What gives this binding site its character? A proline does, held out on a loop beside a patch of phenylalanines, and three side chains of the starting binder already rest against it. The target is a VOC family protein from the FCB group; the name stands for vicinal oxygen chelate, a fold shared by many metal-dependent enzymes. The binder is a minibinder of 89 residues. The structures and the binding effects described here are plausible, but all of them are computed and none is measured.

Target sequence: MNITWITIHVKNMDVSKRFYCDVLGLTVKHEMAPRPGMKICFLDGGTIDYELIEDADHPDITIGESVSVAFLVGSLDKKIDELKKKGVKNIVGPIQPAPTVRFIFIRDPDGMTIQLAEYL

Starting binder sequence: DNRAARELARLLREKGFSKEEVRRIMRSIRRDLRSIAERLGFTDEEFRRLADRFISVLIKAVKQIDSKALIRKVIRQSQSQLMLYYEQQ

The predicted pose of the binder on its target:
């Protein structure tokens, strides 16, 4: 068996799509609206899809502290510059705990911890 | 040496960690650093360099964070990456 997607519940689909697509550079694979007040968007995460769900029937979202999502980037310095130009605040890092890896942490609009990492 | 460790401990207290929480965090860090040094046969000077470098990385990161949960995550992930690197040496 294989991991195929991760589901993240969001308060506002438009806000979250701007963050993941316009700011982080992910692309939409497909979208659907299964019923009034529910929106689903699958983002291409490479090997694993990143599913965003907005549901008016469940508007309150609590992000657990034990979870974060990591994306590999080709150049962390270039990504940091892009994030700053696009107005992302509260970038933590860069952190290099060992010679072979650097990373930063940011938050998505609903408080999900996002890690961007570069292997060196 | 002890200066970097004292600074990190003080910073964690400023971020809202209890005295007991700080003690547990610092003990975990020191245990991992000593484990590396013992396994690889580090001299005292090599151990001090490793400890100072790693703890300084943590201090720099923790200064940027107000959330205790994120501070814990950064410290734990940094420790695990350090341990992983030295397992391969």
């Amino acid at each position: 068996m294989n991991i195929t997607w991760i589901t993240i519940h969001v308060k506002n689909m438009d806000v979250s799509k701007r963050f993941y697509c316009d700011v982080l550079g992910l692309t939409v694979k497909h979208e659907m609206a299964p019923r009034p007040g529910m929106k689903i968007c699958f983002l291409d995460g490479g090997t694993i899809d990143y599913e965003l769900i907005e549901d008016a029937d469940h508007p309150d979202i609590t992000i657990g502290e034990s979870v974060s999502v990591a994306f590999l980037v080709g150049s962390l310095d270039k990504k940091i510059d892009e994030l700053k130009k696009k107005g992302v605040k509260n970038i933590v890092g860069p952190i290099q705990p060992a010679p072979t890896v650097r990373f930063i942490f940011i938050r998505d609009p609903d408080g999900m911890t996002i890690q961007l990492a570069e292997y060196l | 040496d002890n200066r970097a460790a004292r600074e990190l401990a003080r910073l964690l207290r400023e971020k809202g960690f209890s005295k007991e929480e700080v003690r547990r965090i610092m003990r975990s860090i020191r245990r991992d650093l000593r484990s590396i040094a013992e396994r690889l046969g580090f001299t005292d000077e090599e151990f001090r360099r490793l400890a100072d470098r790693f703890i300084s990385v943590l201090i720099k990161a923790v200064k940027q964070i107000d959330s205790k949960a994120l501070i814990r995550k950064v410290i734990r992930q940094s420790q695990s990456q350090l341990m992983l690197y030295y397992e391969q040496q």

Where does the starting binder touch the target? Mostly through its fourth helix. There, Ser78 and Gln81 lie against the target's Pro97, Leu70, Val74 and Gln77 cover Phe105, and Tyr85 spans Ala98, Pro99 and Thr100. Lys73 hydrogen-bonds to the backbone of Glu65 and Val67. Helix 3 and the loop after it add Ala61 against Ile95, Gln64 on the backbone of Gly93, and Ile65 against Val92. Each variant below is compared with the parent sequence, the design that holds the lead at that point.

## Ser78Thr

What happens when Ser78, on helix 4 facing Pro97, gains one methyl group as threonine? Predicted binding is about the same, so the parent sequence stays. Serine touches only Pro97, while threonine also reaches the target's Ile95 and Phe103, and the binder's Gln81 picks up Phe103. Against that, Leu70 loses Phe105 and Val74 loses Ile95. The new contacts may simply be offset by the lost ones.

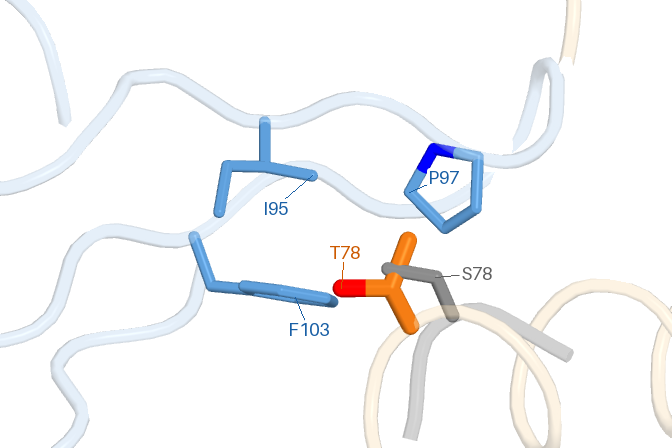
Ser78Thr, with the old side chain in gray, the new one in orange and the target's Ile95, Pro97 and Phe103 in blue. Only one of the repeated predictions is pictured each time, with dashes for its possible hydrogen bonds; the discussion ignores those that don't recur across predictions.

## Lys19Glu

Does reversing a charge on helix 2, with Lys19 becoming glutamate, matter to the interface? Predicted binding is essentially unchanged, and the change is not kept. Neither lysine nor glutamate has a steady contact with the target. With no partner nearby, the new charge probably has little to act on.

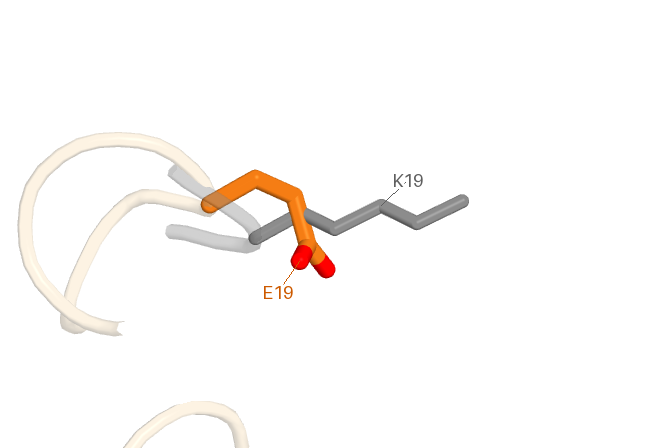
Lys19Glu, at a position with no target residue close enough to be drawn.

## Leu70His + Gln81Val + Tyr85Trp

What if three contact residues of helix 4 change together: Leu70 to histidine, Gln81 to valine and Tyr85 to tryptophan? The variant shows a large predicted loss, and the parent sequence is retained. Before the change, Leu70 lies against Phe105, Gln81 against Pro97 and Val101, and Tyr85 against Ala98, Pro99 and Thr100. Afterward, the model cannot place the binder with confidence, so there are no new contacts to interpret. The loss belongs to the trio, and nothing here says which member causes it.

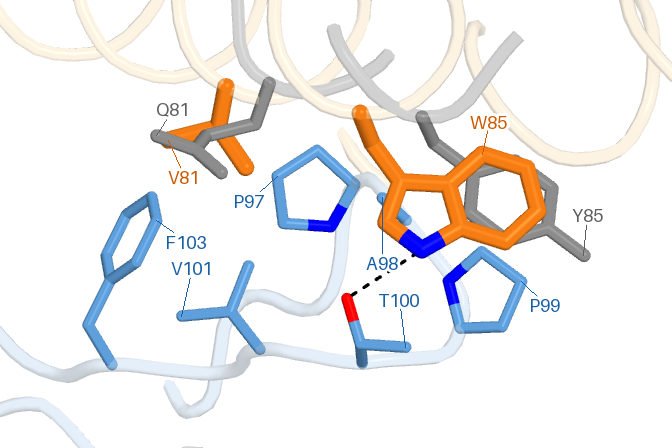
Tyr85Trp and Gln81Val, with the target's Pro97, Ala98, Pro99, Thr100, Val101 and Phe103.

## Leu82Met

Can Leu82, at the margin of helix 4's contact surface, be exchanged for the more flexible methionine? Predicted binding is weaker, and leucine remains. Both side chains make only light contact with the target's Pro97 and Ala98. Elsewhere, the binder's Ser67 even gains a hydrogen bond to Arg107. The contacts therefore do not account for the loss.

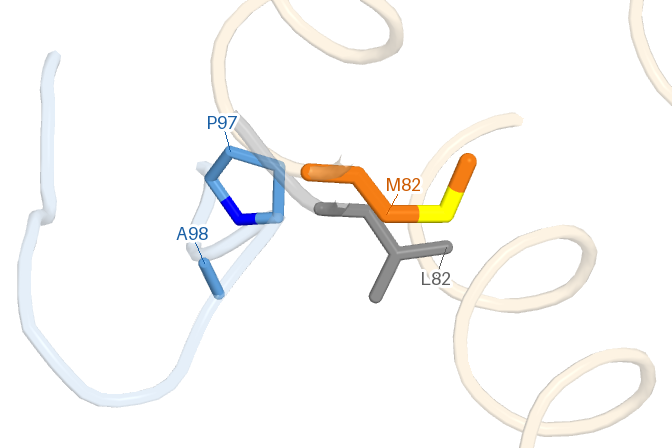
Leu82Met, with the target's Pro97 and Ala98.

## Lys73Gln

How does the interface respond when Lys73, in the middle of helix 4, gives up its charge and becomes glutamine? Predicted binding is stronger, and Lys73Gln enters the parent sequence. Lysine hydrogen-bonds to the backbone of the target's Glu65 and Val67 and rests on Ser68. Glutamine keeps both of those hydrogen bonds, exchanges Ser68 for Thr113, and hydrogen-bonds to Thr113 as well. Ser67 also gains a hydrogen bond to Arg107, while Val74 drops its contact with Ile95. A neutral, polar side chain seems to suit the polar Thr113.

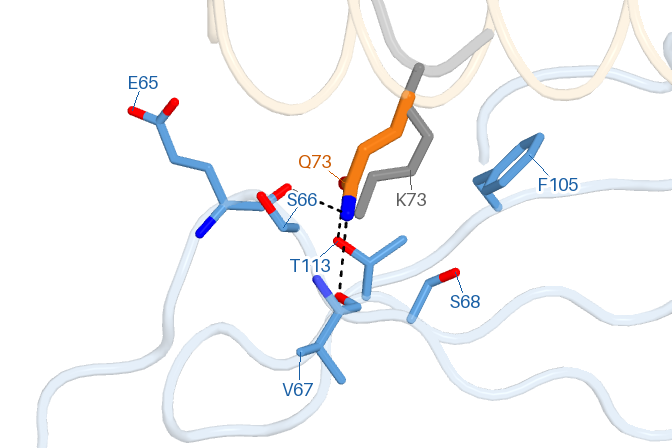
Lys73Gln, with the target's Glu65, Ser66, Val67, Ser68, Phe105 and Thr113.

## Ser78Thr, with Gln73 in place

Does Ser78Thr behave differently now that glutamine sits at position 73? This time there is a predicted gain, and the change is carried forward. Threonine again widens the contact from Pro97 alone to Ile95, Pro97 and Phe103. The surroundings differ, though: Leu70 now reaches Thr113, Arg72 forms a salt bridge with the target's Glu65, and Gln73 also touches Glu65. Only the hydrogen bond from Gln77 to Gln115 is lost. The extra methyl suits this nonpolar patch, and its value appears to depend on what the neighboring residues do.

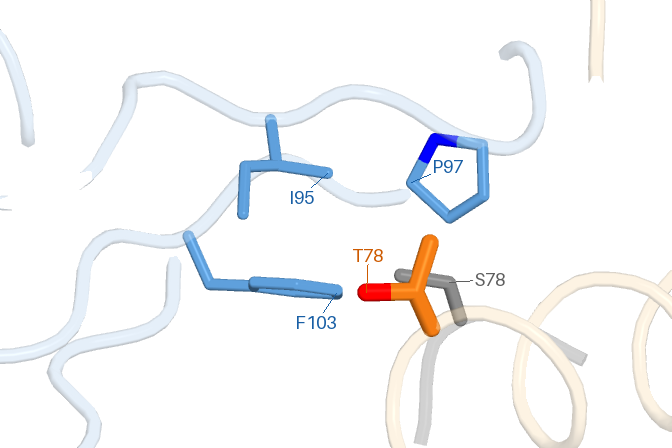
Ser78Thr in the Gln73 background, with the target's Ile95, Pro97 and Phe103.

## Ala69Tyr + Leu70Glu + Arg72Tyr

What follows when the start of helix 4 is rebuilt, with Ala69 and Arg72 both becoming tyrosine and Leu70 becoming glutamate? Predicted binding is much weaker, so none of the three is kept. Tyr69 still lies against Glu65 and adds hydrogen bonds to the backbone of Gly64 and Glu65. Glu70 makes a salt bridge with the target's Arg107 but gives up Leu70's contact with Thr113. Tyr72 has no steady contact, so Arg72's salt bridge with Glu65 disappears, and Gln81 loses Val101. The new polar contacts evidently do not compensate, perhaps because a nonpolar contact and a charge pair go at once, but the three changes cannot be separated.

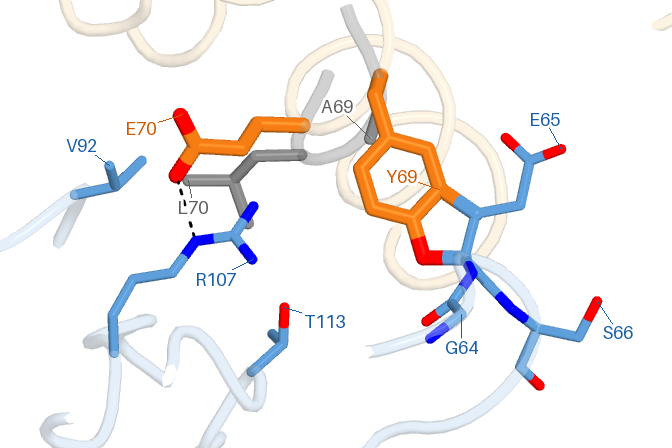
Ala69Tyr and Leu70Glu, with the target's Gly64, Glu65, Ser66, Val92, Arg107 and Thr113.

## Tyr85Val

Is the ring of Tyr85, toward the end of helix 4, needed, or will the compact valine do? Predicted binding is weaker, and tyrosine stays. Tyrosine spans the target's Ala98, Pro99 and Thr100, whereas valine holds on to Ala98 alone. A new hydrogen bond between Gln77 and Gln115 does not make up the difference. Valine is probably too small to cover this stretch of loop.

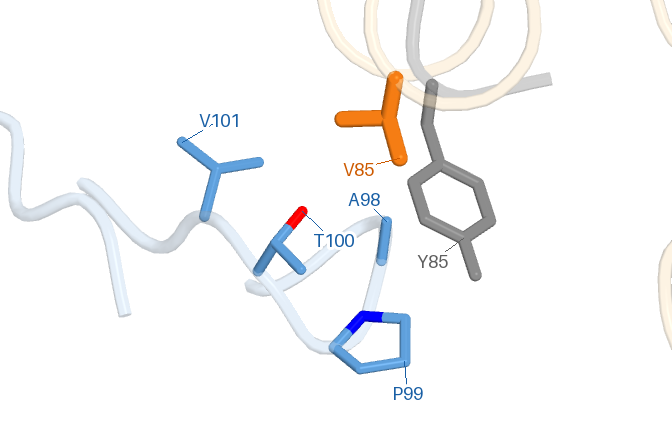
Tyr85Val, with the target's Ala98, Pro99, Thr100 and Val101.

## Gln64Asn + Gln77Ser + Ser78Thr's site to tyrosine (Thr78Tyr)

What if two glutamines are shortened, Gln64 to asparagine and Gln77 to serine, while Thr78 is enlarged to tyrosine? The result is a large predicted loss, and the parent sequence holds. Gln64's hydrogen bond to the backbone of Gly93 vanishes, and Asn64 finds no steady contact. Ser77 touches Phe103 but loses both the hydrogen bond to Ser68 and the contact with Phe105. Tyr78 keeps Ile95 and Pro97 but not Phe103. Farther off, Phe54 leaves Pro97, and Arg72 and Gln73 let go of Glu65, while Leu70 gains Phe105 and Gln81 gains Pro97. The shorter polar side chains may no longer reach their partners, though the share of each change is unknown.

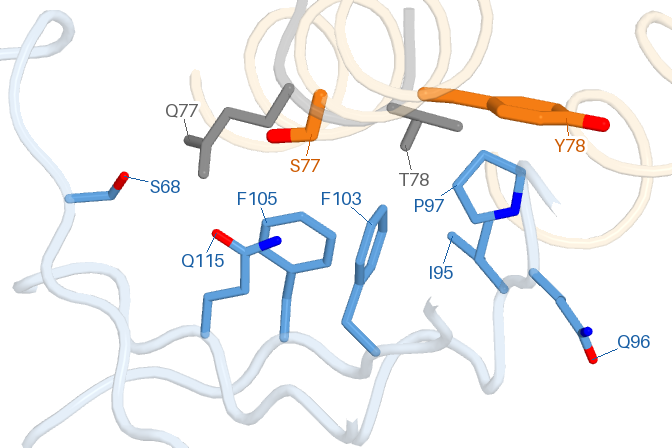
Thr78Tyr and Gln77Ser, with the target's Ser68, Ile95, Gln96, Pro97, Phe103, Phe105 and Gln115.

## Arg53Tyr

Can Arg53, on helix 3 and without a steady target contact, do more as a tyrosine? Predicted binding barely moves, and arginine remains. Tyr53 does form a hydrogen bond to the backbone of the target's Gln96, and Gln77 regains one to Gln115. Meanwhile, Gln81 loses its contact with Val101. One added hydrogen bond may be worth little if the polar groups already bond well to water.

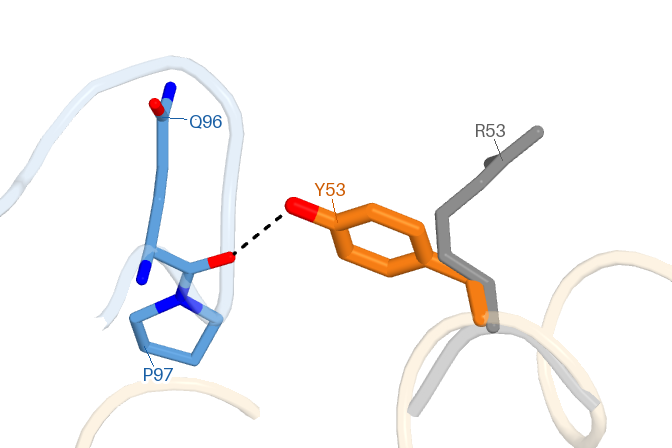
Arg53Tyr, with the target's Gln96 and Pro97.

## Ser35Ala

Does removing the hydroxyl of Ser35, on helix 2, register at the interface? Predicted binding is level with that of the parent sequence, which is left unaltered. Neither serine nor alanine has a steady contact with the target. A small change this far from the interface would be expected to have little direct effect.

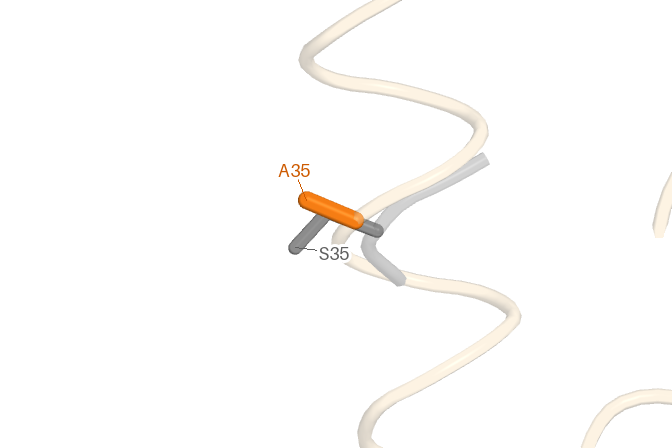
Ser35Ala, at a position with no target residue close enough to be drawn.

## Phe54Ile + Gln64Met + Ile65Thr

How does the region around the end of helix 3 cope when Phe54 becomes isoleucine, Gln64 methionine and Ile65 threonine? There is a predicted loss, and the three changes are dropped. Ile54 still touches Pro97, and Thr65 still touches Val92. Met64 lies against Val92 and Gly93 but cannot replace glutamine's hydrogen bond to the backbone of Gly93. Arg53 gains the backbone of Gln96, Val57 gains Ile95, and Leu70 swaps Thr113 for Phe105, while Thr78 loses Pro97 and Phe103. The missing polar contact may contribute, but the blame cannot be divided.

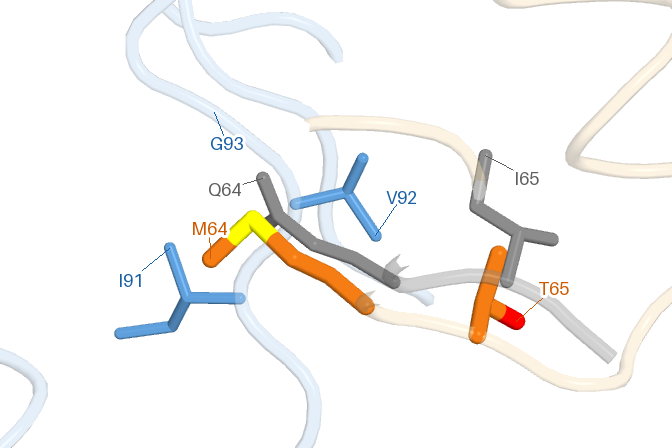
Gln64Met and Ile65Thr, with the target's Ile91, Val92 and Gly93.

## Ala69Met + Thr78Glu + Gln81Met

What becomes of helix 4 when Ala69 and Gln81 turn into methionine and Thr78 into glutamate? Predicted binding is far weaker, and the parent sequence survives intact. In it, Ala69 touches Glu65, Thr78 touches Ile95, Pro97 and Phe103, and Gln81 touches Val101 and Phe103. In the variant, the modeled placement is too uncertain for any contact to be trusted. A negative charge fits poorly with the nonpolar patch facing position 78, which may be part of the reason, but the changes are not tested apart.

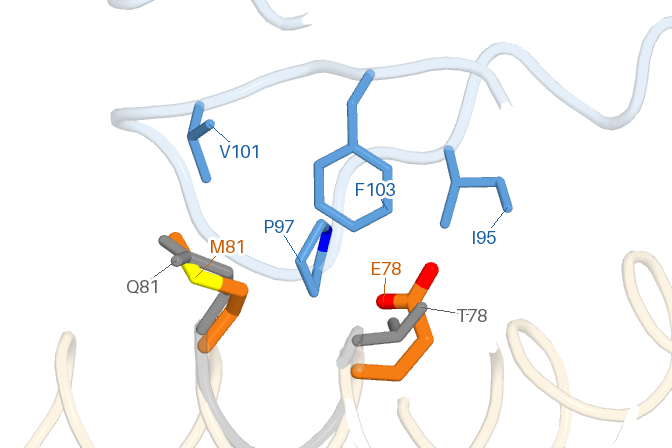
Thr78Glu and Gln81Met, with the target's Ile95, Pro97, Val101 and Phe103.

## Ala61Val + Leu82Ala + Tyr85Leu

What if Ala61 on helix 3 grows to valine while two helix 4 residues shrink, Leu82 to alanine and Tyr85 to leucine? The variant suffers a large predicted loss and is set aside. Val61 still meets Ile95, and Ala82 makes the same light contact with Pro97 as leucine. Leu85 keeps Ala98 and adds Val101 but loses Pro99 and Thr100. The neighboring Tyr86 moves onto Ala98 and Pro99, and Gln81 trades Val101 for a hydrogen bond to Gln115, while Leu70 loses Thr113. The clearest local loss is at position 85, but this variant alone cannot assign the cause.

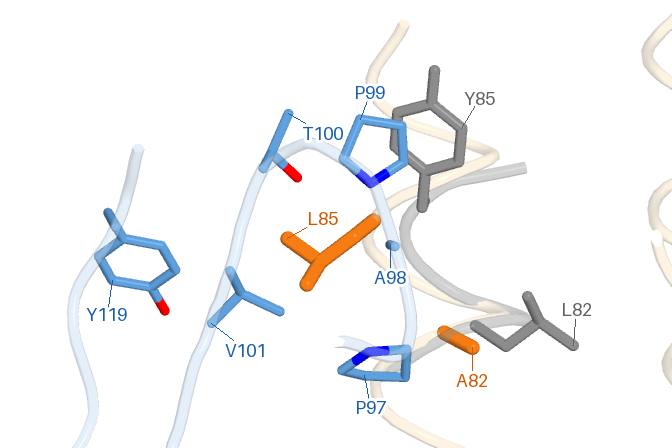
Tyr85Leu and Leu82Ala, with the target's Pro97, Ala98, Pro99, Thr100, Val101 and Tyr119.

## Tyr85Leu

And if Tyr85Leu is made by itself? Predicted binding is again much weaker, and tyrosine keeps its place. Leucine touches only Val101, abandoning Ala98, Pro99 and Thr100. Leu70 and Gln73 both lose Thr113, Gln81 loses Val101, and Gln77 gains Gln115. This single change is enough for a large loss, although the other two members of the previous trio may still add to theirs. Valine fails here too, which suggests that an aliphatic side chain is a poor stand-in for the aromatic ring.

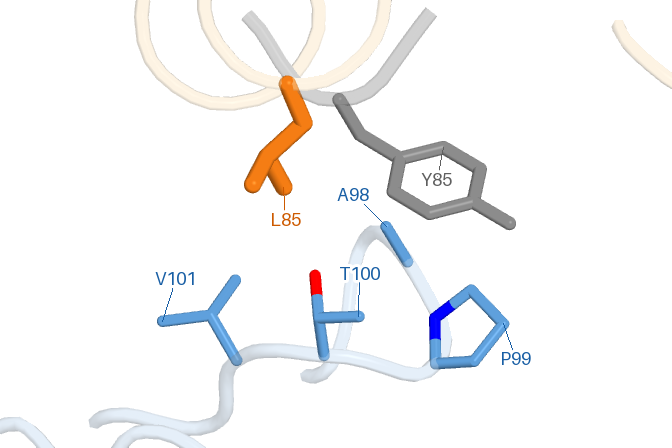
Tyr85Leu, with the target's Ala98, Pro99, Thr100 and Val101.

## Leu82Gln

Will a polar side chain serve at Leu82, in the form of glutamine? Predicted binding is weaker, and leucine stays. The light contact with Pro97 is the same before and after. Elsewhere, Phe54 loses Pro97, Thr78 loses Phe103 and Gln81 loses Val101. Polarity may carry a cost, but nonpolar methionine also loses here, so it cannot be the whole explanation.

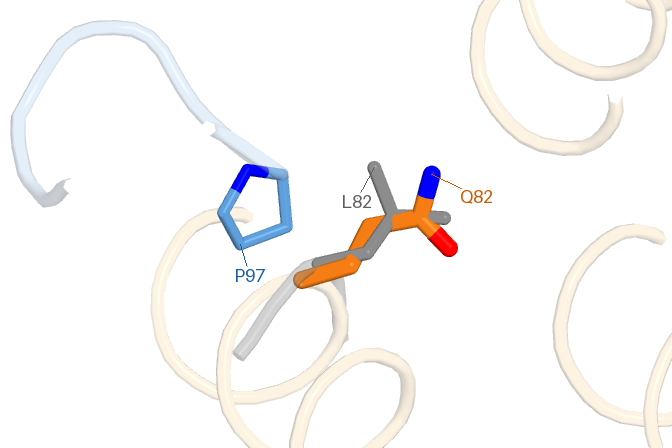
Leu82Gln, with the target's Pro97.

## Ala61Ile

Is there room for a larger side chain at Ala61, on helix 3 against Ile95, if it becomes isoleucine? The predicted loss is large, and alanine is retained. Isoleucine still touches Ile95, but Phe54 loses Pro97 and Gln73 loses Thr113. The added bulk may crowd a tight spot and disturb contacts around it.

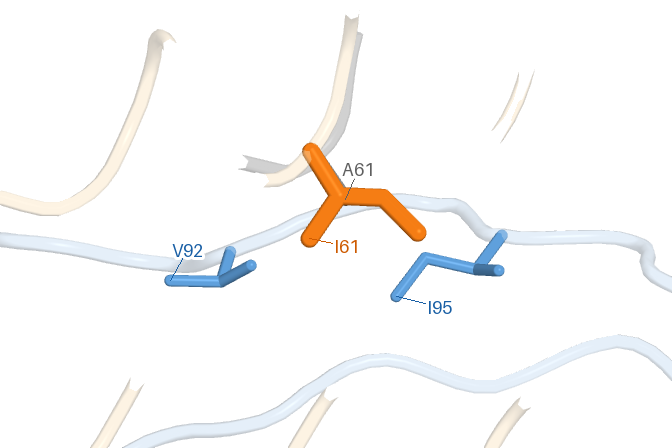
Ala61Ile, with the target's Val92 and Ile95.

## Arg53Tyr + Ser67Asp + Leu70Phe

What does the interface make of three changes at once: Arg53 to tyrosine on helix 3, Ser67 to aspartate in the following loop, and Leu70 to phenylalanine on helix 4? Predicted binding is stronger, and all three join the parent sequence. Tyr53 hydrogen-bonds to the backbone of Gln96. Ser67 only grazes the target's Arg107, whereas Asp67 forms a salt bridge with it. Leu70 touches Arg107 and Thr113, and Phe70 adds Val92, Phe105 and Ile106. Gln64 also gains the backbone of Ile91 and contact with Val92, and Arg76 pairs with Glu65, while Gln73 no longer rests on Thr113. Opposite charges and a broad aromatic ring fit these partners well. Arg53Tyr alone makes no difference earlier, but how the gain divides among the three is untested.

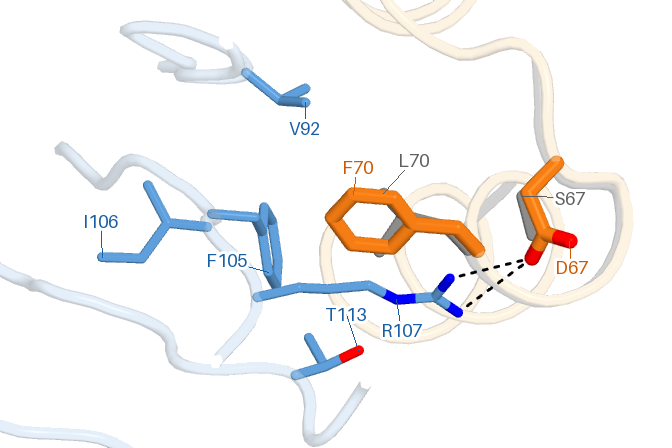
Leu70Phe and Ser67Asp, with the target's Val92, Phe105, Ile106, Arg107 and Thr113.

## The design at the end

Which design finishes ahead? It is the last variant, which differs from the starting binder by Arg53Tyr, Ser67Asp, Leu70Phe, Lys73Gln and Ser78Thr. Its predicted binding is far stronger than the start's, and its interface is modeled with confidence.

Final binder sequence: DNRAARELARLLREKGFSKEEVRRIMRSIRRDLRSIAERLGFTDEEFRRLADYFISVLIKAVKQIDDKAFIRQVIRQTQSQLMLYYEQQ

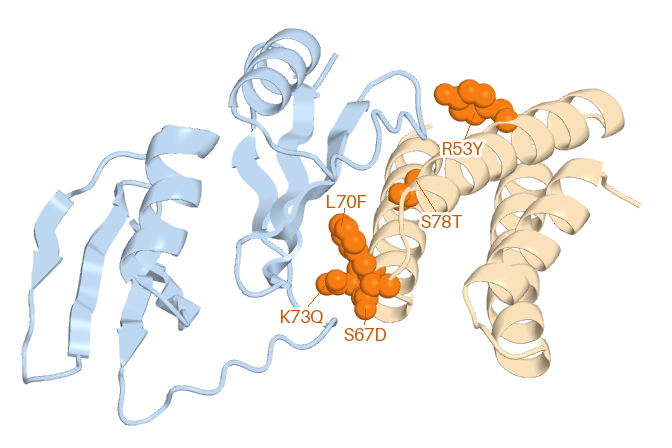
The whole final complex, with the target in pale blue, the binder in pale orange and the side chains that differ from the start as orange spheres.

## What this target wants from a binder

Which positions carry the interface? The predictions favor a fourth helix with a nonpolar core and polar contacts around it. Position 85 calls for tyrosine across Ala98, Pro99 and Thr100; valine and leucine each lose on their own. Position 78 favors threonine against Ile95, Pro97 and Phe103, though its benefit appears only once glutamine is at 73. That glutamine is itself favored, since it holds the backbone of Glu65 and Val67 and also bonds to Thr113.

Where do charge and aromatic surface help? Phenylalanine at 70, over Val92, Phe105 and Ile106, and aspartate at 67, facing Arg107, both belong to the best design, but they are tested only together. Arginines at 72 and 76 pair sensibly with Glu65, though neither is tested alone.

What is best avoided? Isoleucine at 61 costs a great deal, so a small alanine is the safer choice there. Leucine at 82 is worth keeping, even if the contacts do not show why. Gln64 and Gln77 make useful hydrogen bonds, and variants that replace them lose, but always in company with other changes. Lys19Glu and Ser35Ala, away from the interface, leave predicted binding about where it was, so the contact surface is the more promising place to look for gains.